The target was a putative helix-turn-helix transcriptional regulator from Eubacteriales, or possibly one domain of it. The site lay mostly on its strands and neighbouring loops, where hydrophobic side chains sat among charged ones, and against it stood a 71-residue minibinder. Every structure and outcome here was computed, and none was measured.

Target sequence: MAIFHIRKEVGRVMHVEIKVLEEVTDTYAVIYTNRIDEEVLQVVDMIGNTNGVITAIEEEKTIVLRMKDIYMIRVESNKAIIYCKEKKYASKKRLIELEKILKGSFMKISKTTLVNLNYIISAEAAFGGMMCLVLKNGCKDYVSRKYLPDLKKYLGI

Starting binder sequence: QDILEELDEQFDNNPQFRSPRARRYFRAFKREFLEYIEENDIEYDEQEREQLIDRFWDAFYDFLEELAEQQ

Here is the predicted structure of the unmutated complex.
Amino acid sequence: MAIFHIRKEVGRVMHVEIKVLEEVTDTYAVIYTNRIDEEVLQVVDMIGNTNGVITAIEEEKTIVLRMKDIYMIRVESNKAIIYCKEKKYASKKRLIELEKILKGSFMKISKTTLVNLNYIISAEAAFGGMMCLVLKNGCKDYVSRKYLPDLKKYLGI
Amino acid sequence: QDILEELDEQFDNNPQFRSPRARRYFRAFKREFLEYIEENDIEYDEQEREQLIDRFWDAFYDFLEELAEQQ
Repeated sequence: MAIFHIRKEVGRVMHVEIKVLEEVTDTYAVIYTNRIDEEVLQVVDMIGNTNGVITAIEEEKTIVLRMKDIYMIRVESNKAIIYCKEKKYASKKRLIELEKILKGSFMKISKTTLVNLNYIISAEAAFGGMMCLVLKNGCKDYVSRKYLPDLKKYLGI
Repeated sequence: QDILEELDEQFDNNPQFRSPRARRYFRAFKREFLEYIEENDIEYDEQEREQLIDRFWDAFYDFLEELAEQQ
């Protein structure tokens, strides 16, 4: 039976402190590290699922994105593409996984697209019973008929 | 390549769309799609062209699915 040393070769010990303070309204965590590596990002994923922290890839770098940084996510060529204010990034996660992480602030508007509800500028009738949405960063996409009722309810139209 | 010409090719190459009824619906959807493009002066690069084509088919398939559910 082979001895397995994966934890010793990959992991490092992280010290954890919990402080209970009456003035805190929302629980938060801070990670102090000398660099962001895969182990730190795994911890961020575990904690961040409650606040929508997403990782993405740019030129072999791992990029950490927060919910407020993301305007739209769209599947293009079988990859989820995350659109930010001026740049876009590919995600290793599938759209359904991203939807679960980003719930609350994001809405699916078609089989391929999630939008940040906070960044919608306009909604106008298009073709085939669809609606065209324009976001504050200039991104746009179409709301399919199946997804339109929930969006109309949110917009009050 | 003209966006409407590509839609015609995709329709004609799909064995699912053999009925005259499906062709009538397709023509109606193309007409509405063209009117939308013209009325809003839609300009598109290659990426936007591909997206518009995908959204056309999303709309068409949604419509067909709704018709099937009404039976």

At the start, the binder's second helix met the target's F127 and G128, while its third helix ran past D141 and Y142 to R145. Each mutant was built on the best design so far, the template, and compared with it. Mutations always refer to the binder.

Next to the template, the F29S mutant was predicted to bind about equally well. F29 had rested against the target's G128, whereas the little serine found no lasting partner, and the binder's A59 picked up the target's F127. The ring seemed dispensable here, but the template stayed.

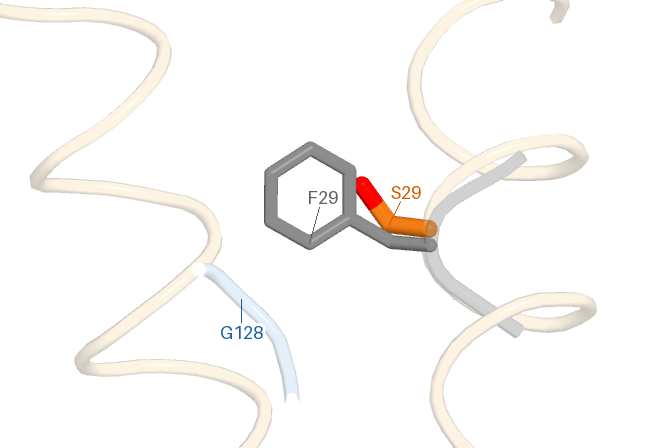
F29S beside the target's G128, with the old side chain in gray, the new one in orange and target residues in blue. Dashes in these pictures mark polar contacts in a single prediction; the text counts only contacts that most of the models share.

With E32D, predicted affinity went up, and this became the template. Like the glutamate, the aspartate lay against the target's F127 and hydrogen-bonded to the backbone of G128. Those contacts did not explain the gain, though a shorter side chain may have held the same bond with less flexibility to give up.

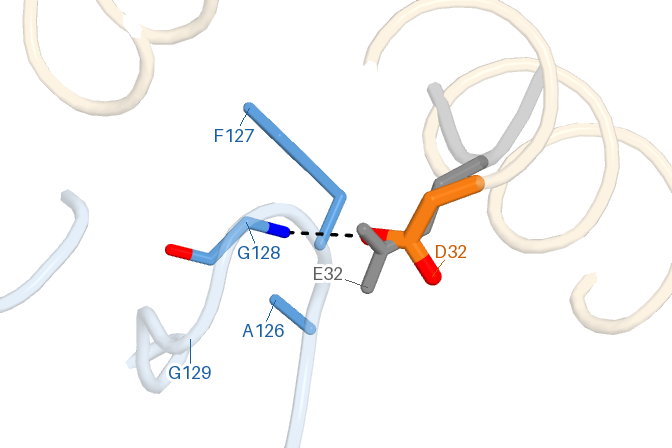
E32D with the target's A126, F127, G128 and G129.

For modelled binding, E66A was detrimental. E66, near the end of the third helix, had formed a salt bridge with the target's R145, and alanine offered nothing in its place. As this was a lone mutation, it suggested that the charge pair mattered.

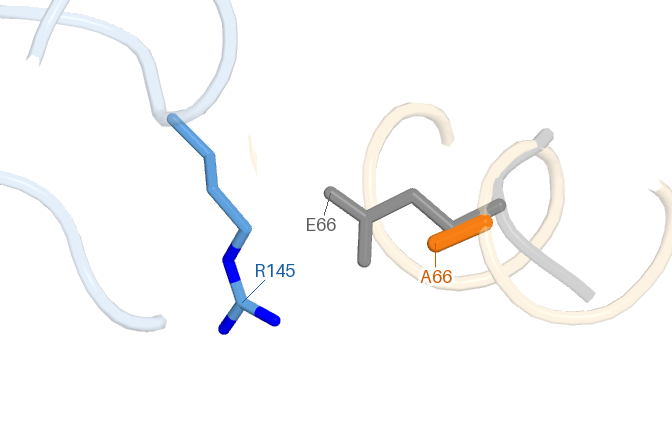
E66A and the target's R145.

It seemed that F63W/E66S left predicted affinity far lower. Tryptophan leaned on the target's R145, which F63 had only grazed, but serine gave up the salt bridge to it. The binder's R55 also lost the target's F127, and A59 traded G128 for F127. The missing charge was a likely contributor, although the bulkier ring could have shared the blame.

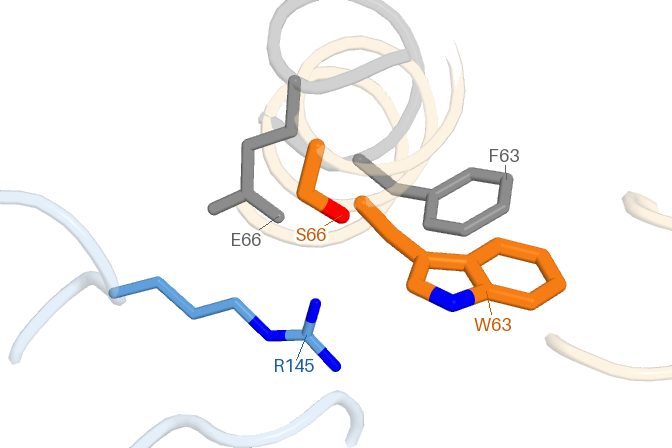
F63W and E66S around the target's R145.

Computed engagement of the target by E65F/E66N/E69D waned sharply, and no reliable bound arrangement emerged. In the template, E65 had paired with the target's K146 and E66 with R145, while E69 had no regular partner. Neutralising acids that faced this basic patch was a plausible cause.

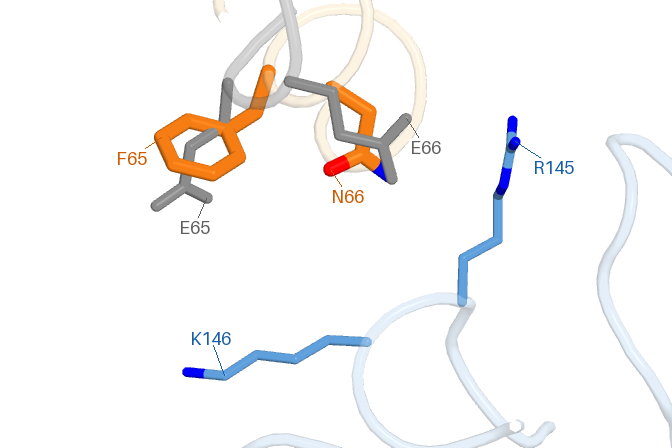
E65F and E66N with the target's R145 and K146.

The prediction placed F29H/Q47M/R55Y far below the template. Histidine touched the target's F127 instead of G128, and methionine lost Q47's faint contact with Y83. Tyrosine kept R55's packing on the target's F127 and Y142, but reduced its salt bridge with D141 to a hydrogen bond, and the binder's Q51 lost its own bond to D141. Arginine may have suited that spot despite the target's positive R74 nearby, though its role was not isolated.

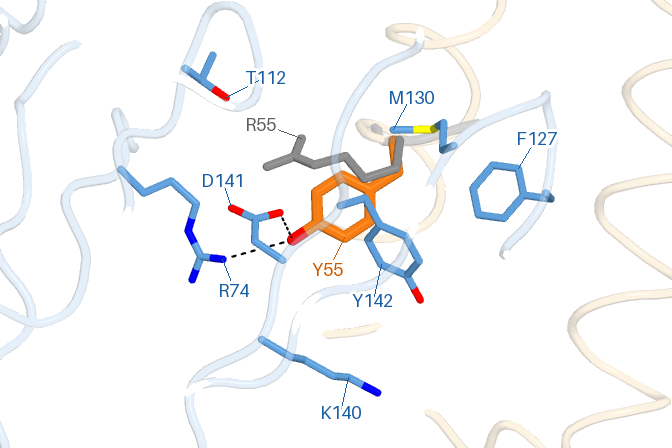
R55Y among the target's R74, T112, F127, M130, K140, D141 and Y142.

Beside the template, F29H/E66P was expected to bind worse. Histidine again moved the contact from the target's G128 to F127, while proline removed the salt bridge to R145. Proline also tends to disrupt helices, but the lost charge alone could have accounted for a decline.

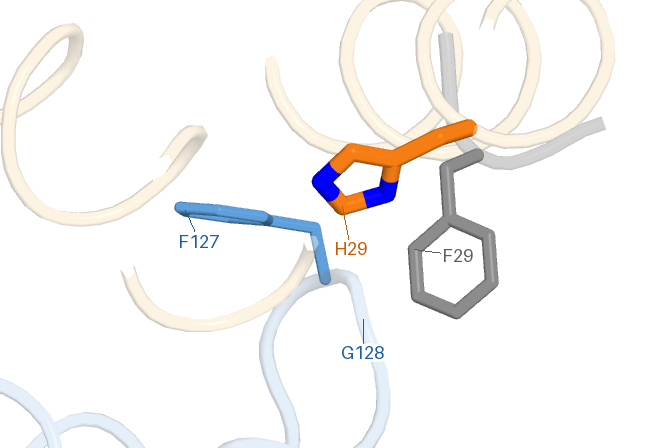
F29H near the target's F127 and G128.

For F33R/Q51L/F63L, predicted affinity dropped steeply. Arginine lay over the target's F127 and G128, and the binder's F29 and D32 lost their hold on that stretch, including the backbone hydrogen bond. L51 exchanged hydrogen bonds to the target's K140 and D141 for packing on those residues and Y142, while L63 still just brushed R145. Despite added packing elsewhere, a long, charged side chain at 33 may have unsettled the second helix's grip.

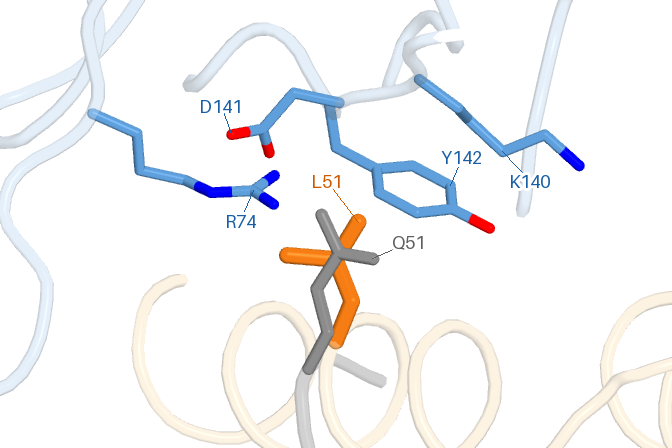
Q51L with the target's R74, K140, D141 and Y142.

In the model, F33I/A59V/F63T was roughly neutral for binding, so the template remained. Isoleucine kept the contact with the target's F127, valine added F127 to alanine's contacts with G128 and M130, and threonine hydrogen-bonded to R145. The binder's R55, meanwhile, lost F127. Modest hydrophobic side chains appeared acceptable at 33 and 59, at least in this combination.

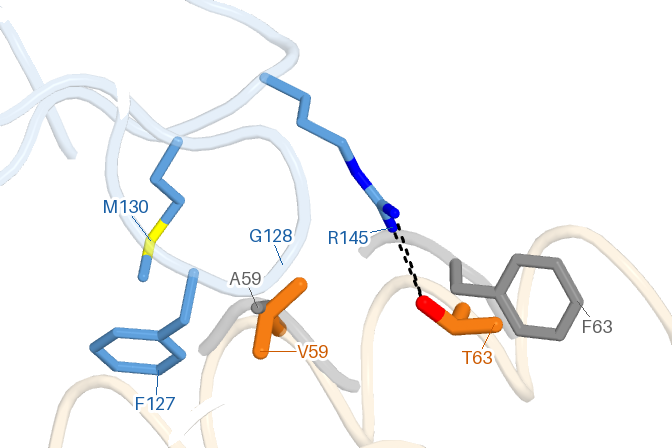
A59V and F63T with the target's F127, G128, M130 and R145.

E50R appeared to leave predicted affinity about where it was, and was not kept. Neither residue at this third-helix position made steady contact with the target, which was probably why even reversing the charge mattered so little.

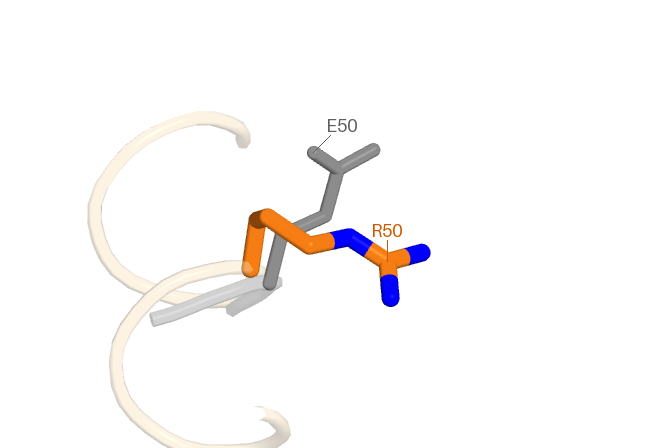
E50R, with no target residue near enough to be drawn.

Modelled engagement by Q51I/D62P/E65W weakened. Isoleucine abandoned the hydrogen bonds to the target's K140 and D141 and settled against R74. Proline lost D62's light touch on the target's S144 and R145, and tryptophan lost the salt bridge to K146. The binder's Q47 gained a hydrogen bond to the target's E76, apparently too little to offset the lost polar contacts or a proline within the helix.

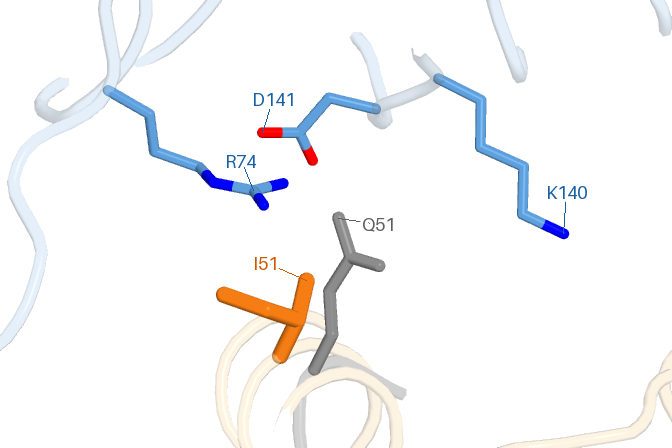
Q51I with the target's R74, K140 and D141.

The calculation put F33I/A59K/E65I far beneath the template, with no trustworthy model of the complex. Previously, F33 had sat on the target's F127, A59 had fitted against G128 and M130, and E65 had paired with K146. Since F33I had been tolerated in another combination, suspicion fell on a long, charged lysine in alanine's small space, on the lost acid, or on both.

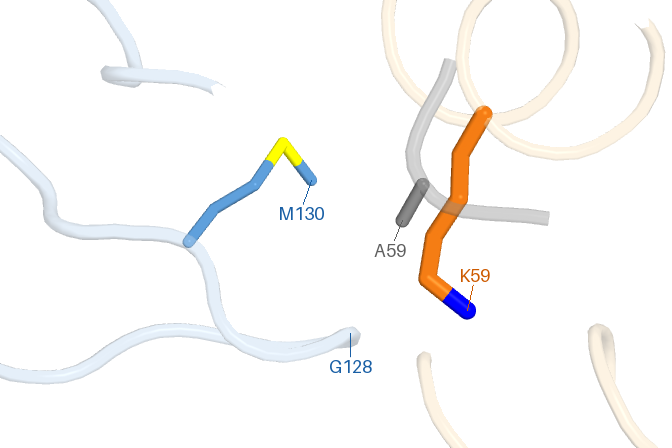
A59K beside the target's G128 and M130.

Compared with the template, F29L/F33L/F63Y was predicted to bind better, and it became the new template. L29 only skimmed the target's F127 and G128, L33 kept the packing on F127, and Y63 lost the slight contact with R145. Elsewhere in the binder, F56 reached the target's F127 and Q51 packed against D141 and Y142, while R55 lost F127 and A59 lost G128. Smaller side chains may have let the helices settle differently around F127, but no single mutation could be credited.

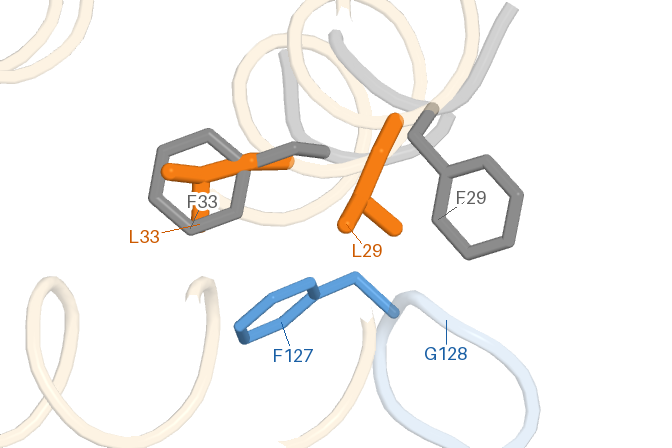
F29L and F33L with the target's F127 and G128.

With L29V, expected affinity fell a long way. Valine grazed the target's F127 and G128 just as leucine had, so the contacts gave no explanation. Valine is less comfortable in helices, but serine's earlier tolerance here, on a different template, argued against any simple rule.

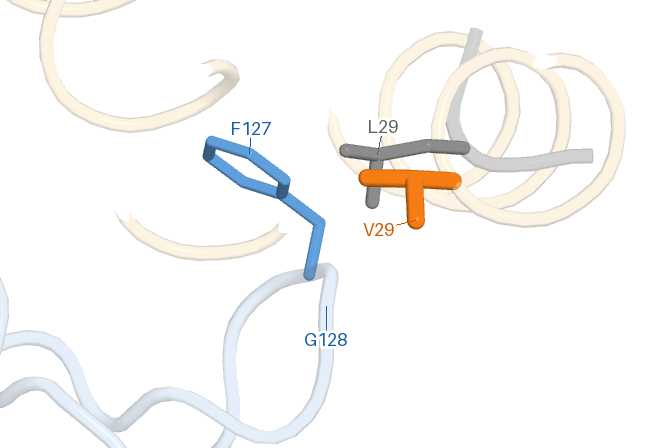
L29V with the target's F127 and G128.

For predicted binding, L29Y was unfavourable. Tyrosine packed on the target's G128 and hydrogen-bonded to R145, and the binder's L52 and A59 gained contacts with F127 and G128, respectively. However, F56 lost F127. The ring may have disturbed the packing of this template, and its new contacts brought no net benefit.

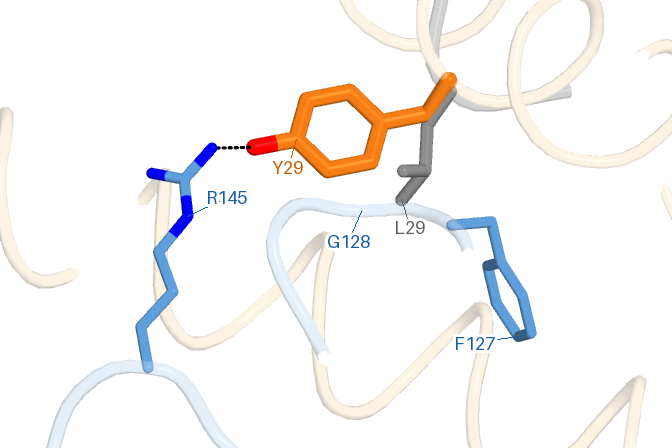
L29Y with the target's F127, G128 and R145.

D32L/L33M/D62Y seemed to leave computed affinity much lower, and the binder found no dependable placement. D32 and L33 had both rested on the target's F127, and D62 on K146. Leucine's side chain could not reproduce D32's hydrogen bond to the G128 backbone, a possible cause that could not be separated from the other mutations.

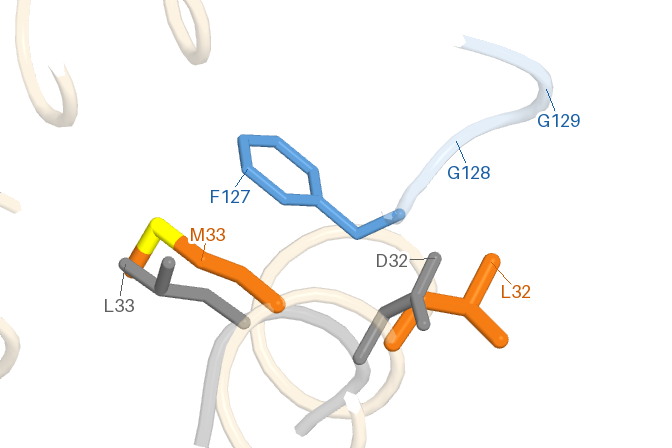
D32L and L33M with the target's F127, G128 and G129.

Predicted engagement by E35R/Q51L strengthened, and the pair was kept. E35 had no steady partner, whereas arginine reached from the second helix to hydrogen-bond with the target's A126 backbone. Leucine gave up Q51's hydrogen bonds to the target's K140 and D141 but still packed on D141 and Y142. Q51L had also appeared in a much poorer mutant, so its effect evidently depended on its company or was outweighed by it.

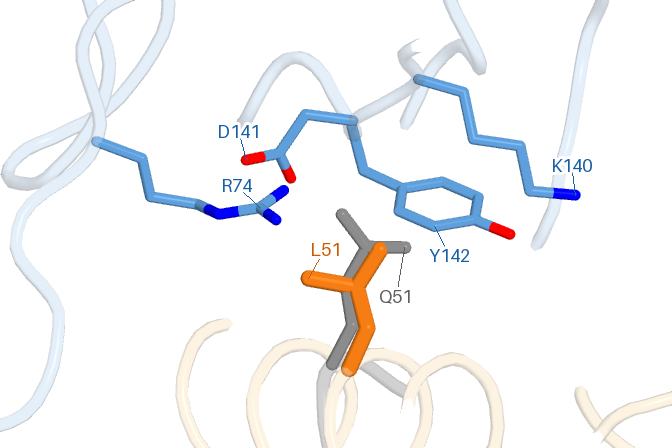
Q51L alongside the target's R74, K140, D141 and Y142.

That mutant was the best overall, carrying F29L/E32D/F33L/E35R/Q51L/F63Y. It was predicted to bind far better than the starting design, with a confidently modelled interface.

Final binder sequence: QDILEELDEQFDNNPQFRSPRARRYFRALKRDLLRYIEENDIEYDEQERELLIDRFWDAFYDYLEELAEQQ

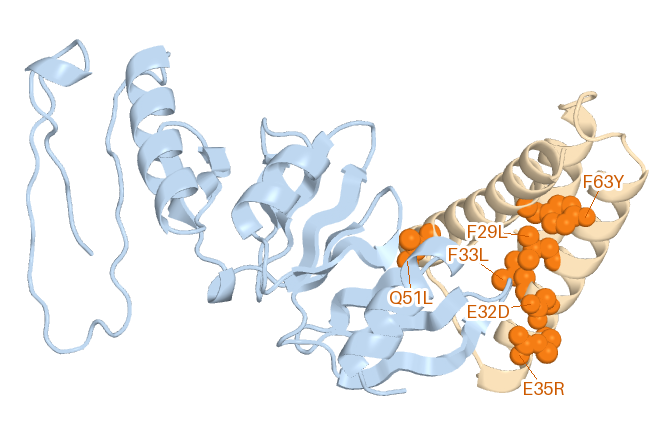
The whole final complex, with the target in pale blue, the binder in pale orange and side chains that differ from the start as orange spheres.

So what did this target want? The predictions favoured hydrophobic and aromatic packing around its F127, M130 and Y142, supplied by the binder's L33, Y36, L51, L52, F56 and a small residue at 59. They favoured hydrogen bonds to the exposed backbone nearby, from aspartate at 32 to G128 and, less certainly, from arginine at 35 to A126. On the present template, leucine was preferred at 29 over valine or tyrosine.

Around that core, the predictions favoured complementary charges. The binder's R55 paired with the target's D141, E48 with K140, E65 with K146 or, finally, K111, and E66 with R145, the only one of these pairs tested alone. They disfavoured removing the acid at 66 and, on the evidence of combined mutations only, losing D32, R55 or E65, putting long positive side chains at 33 or 59, or placing proline in the third helix.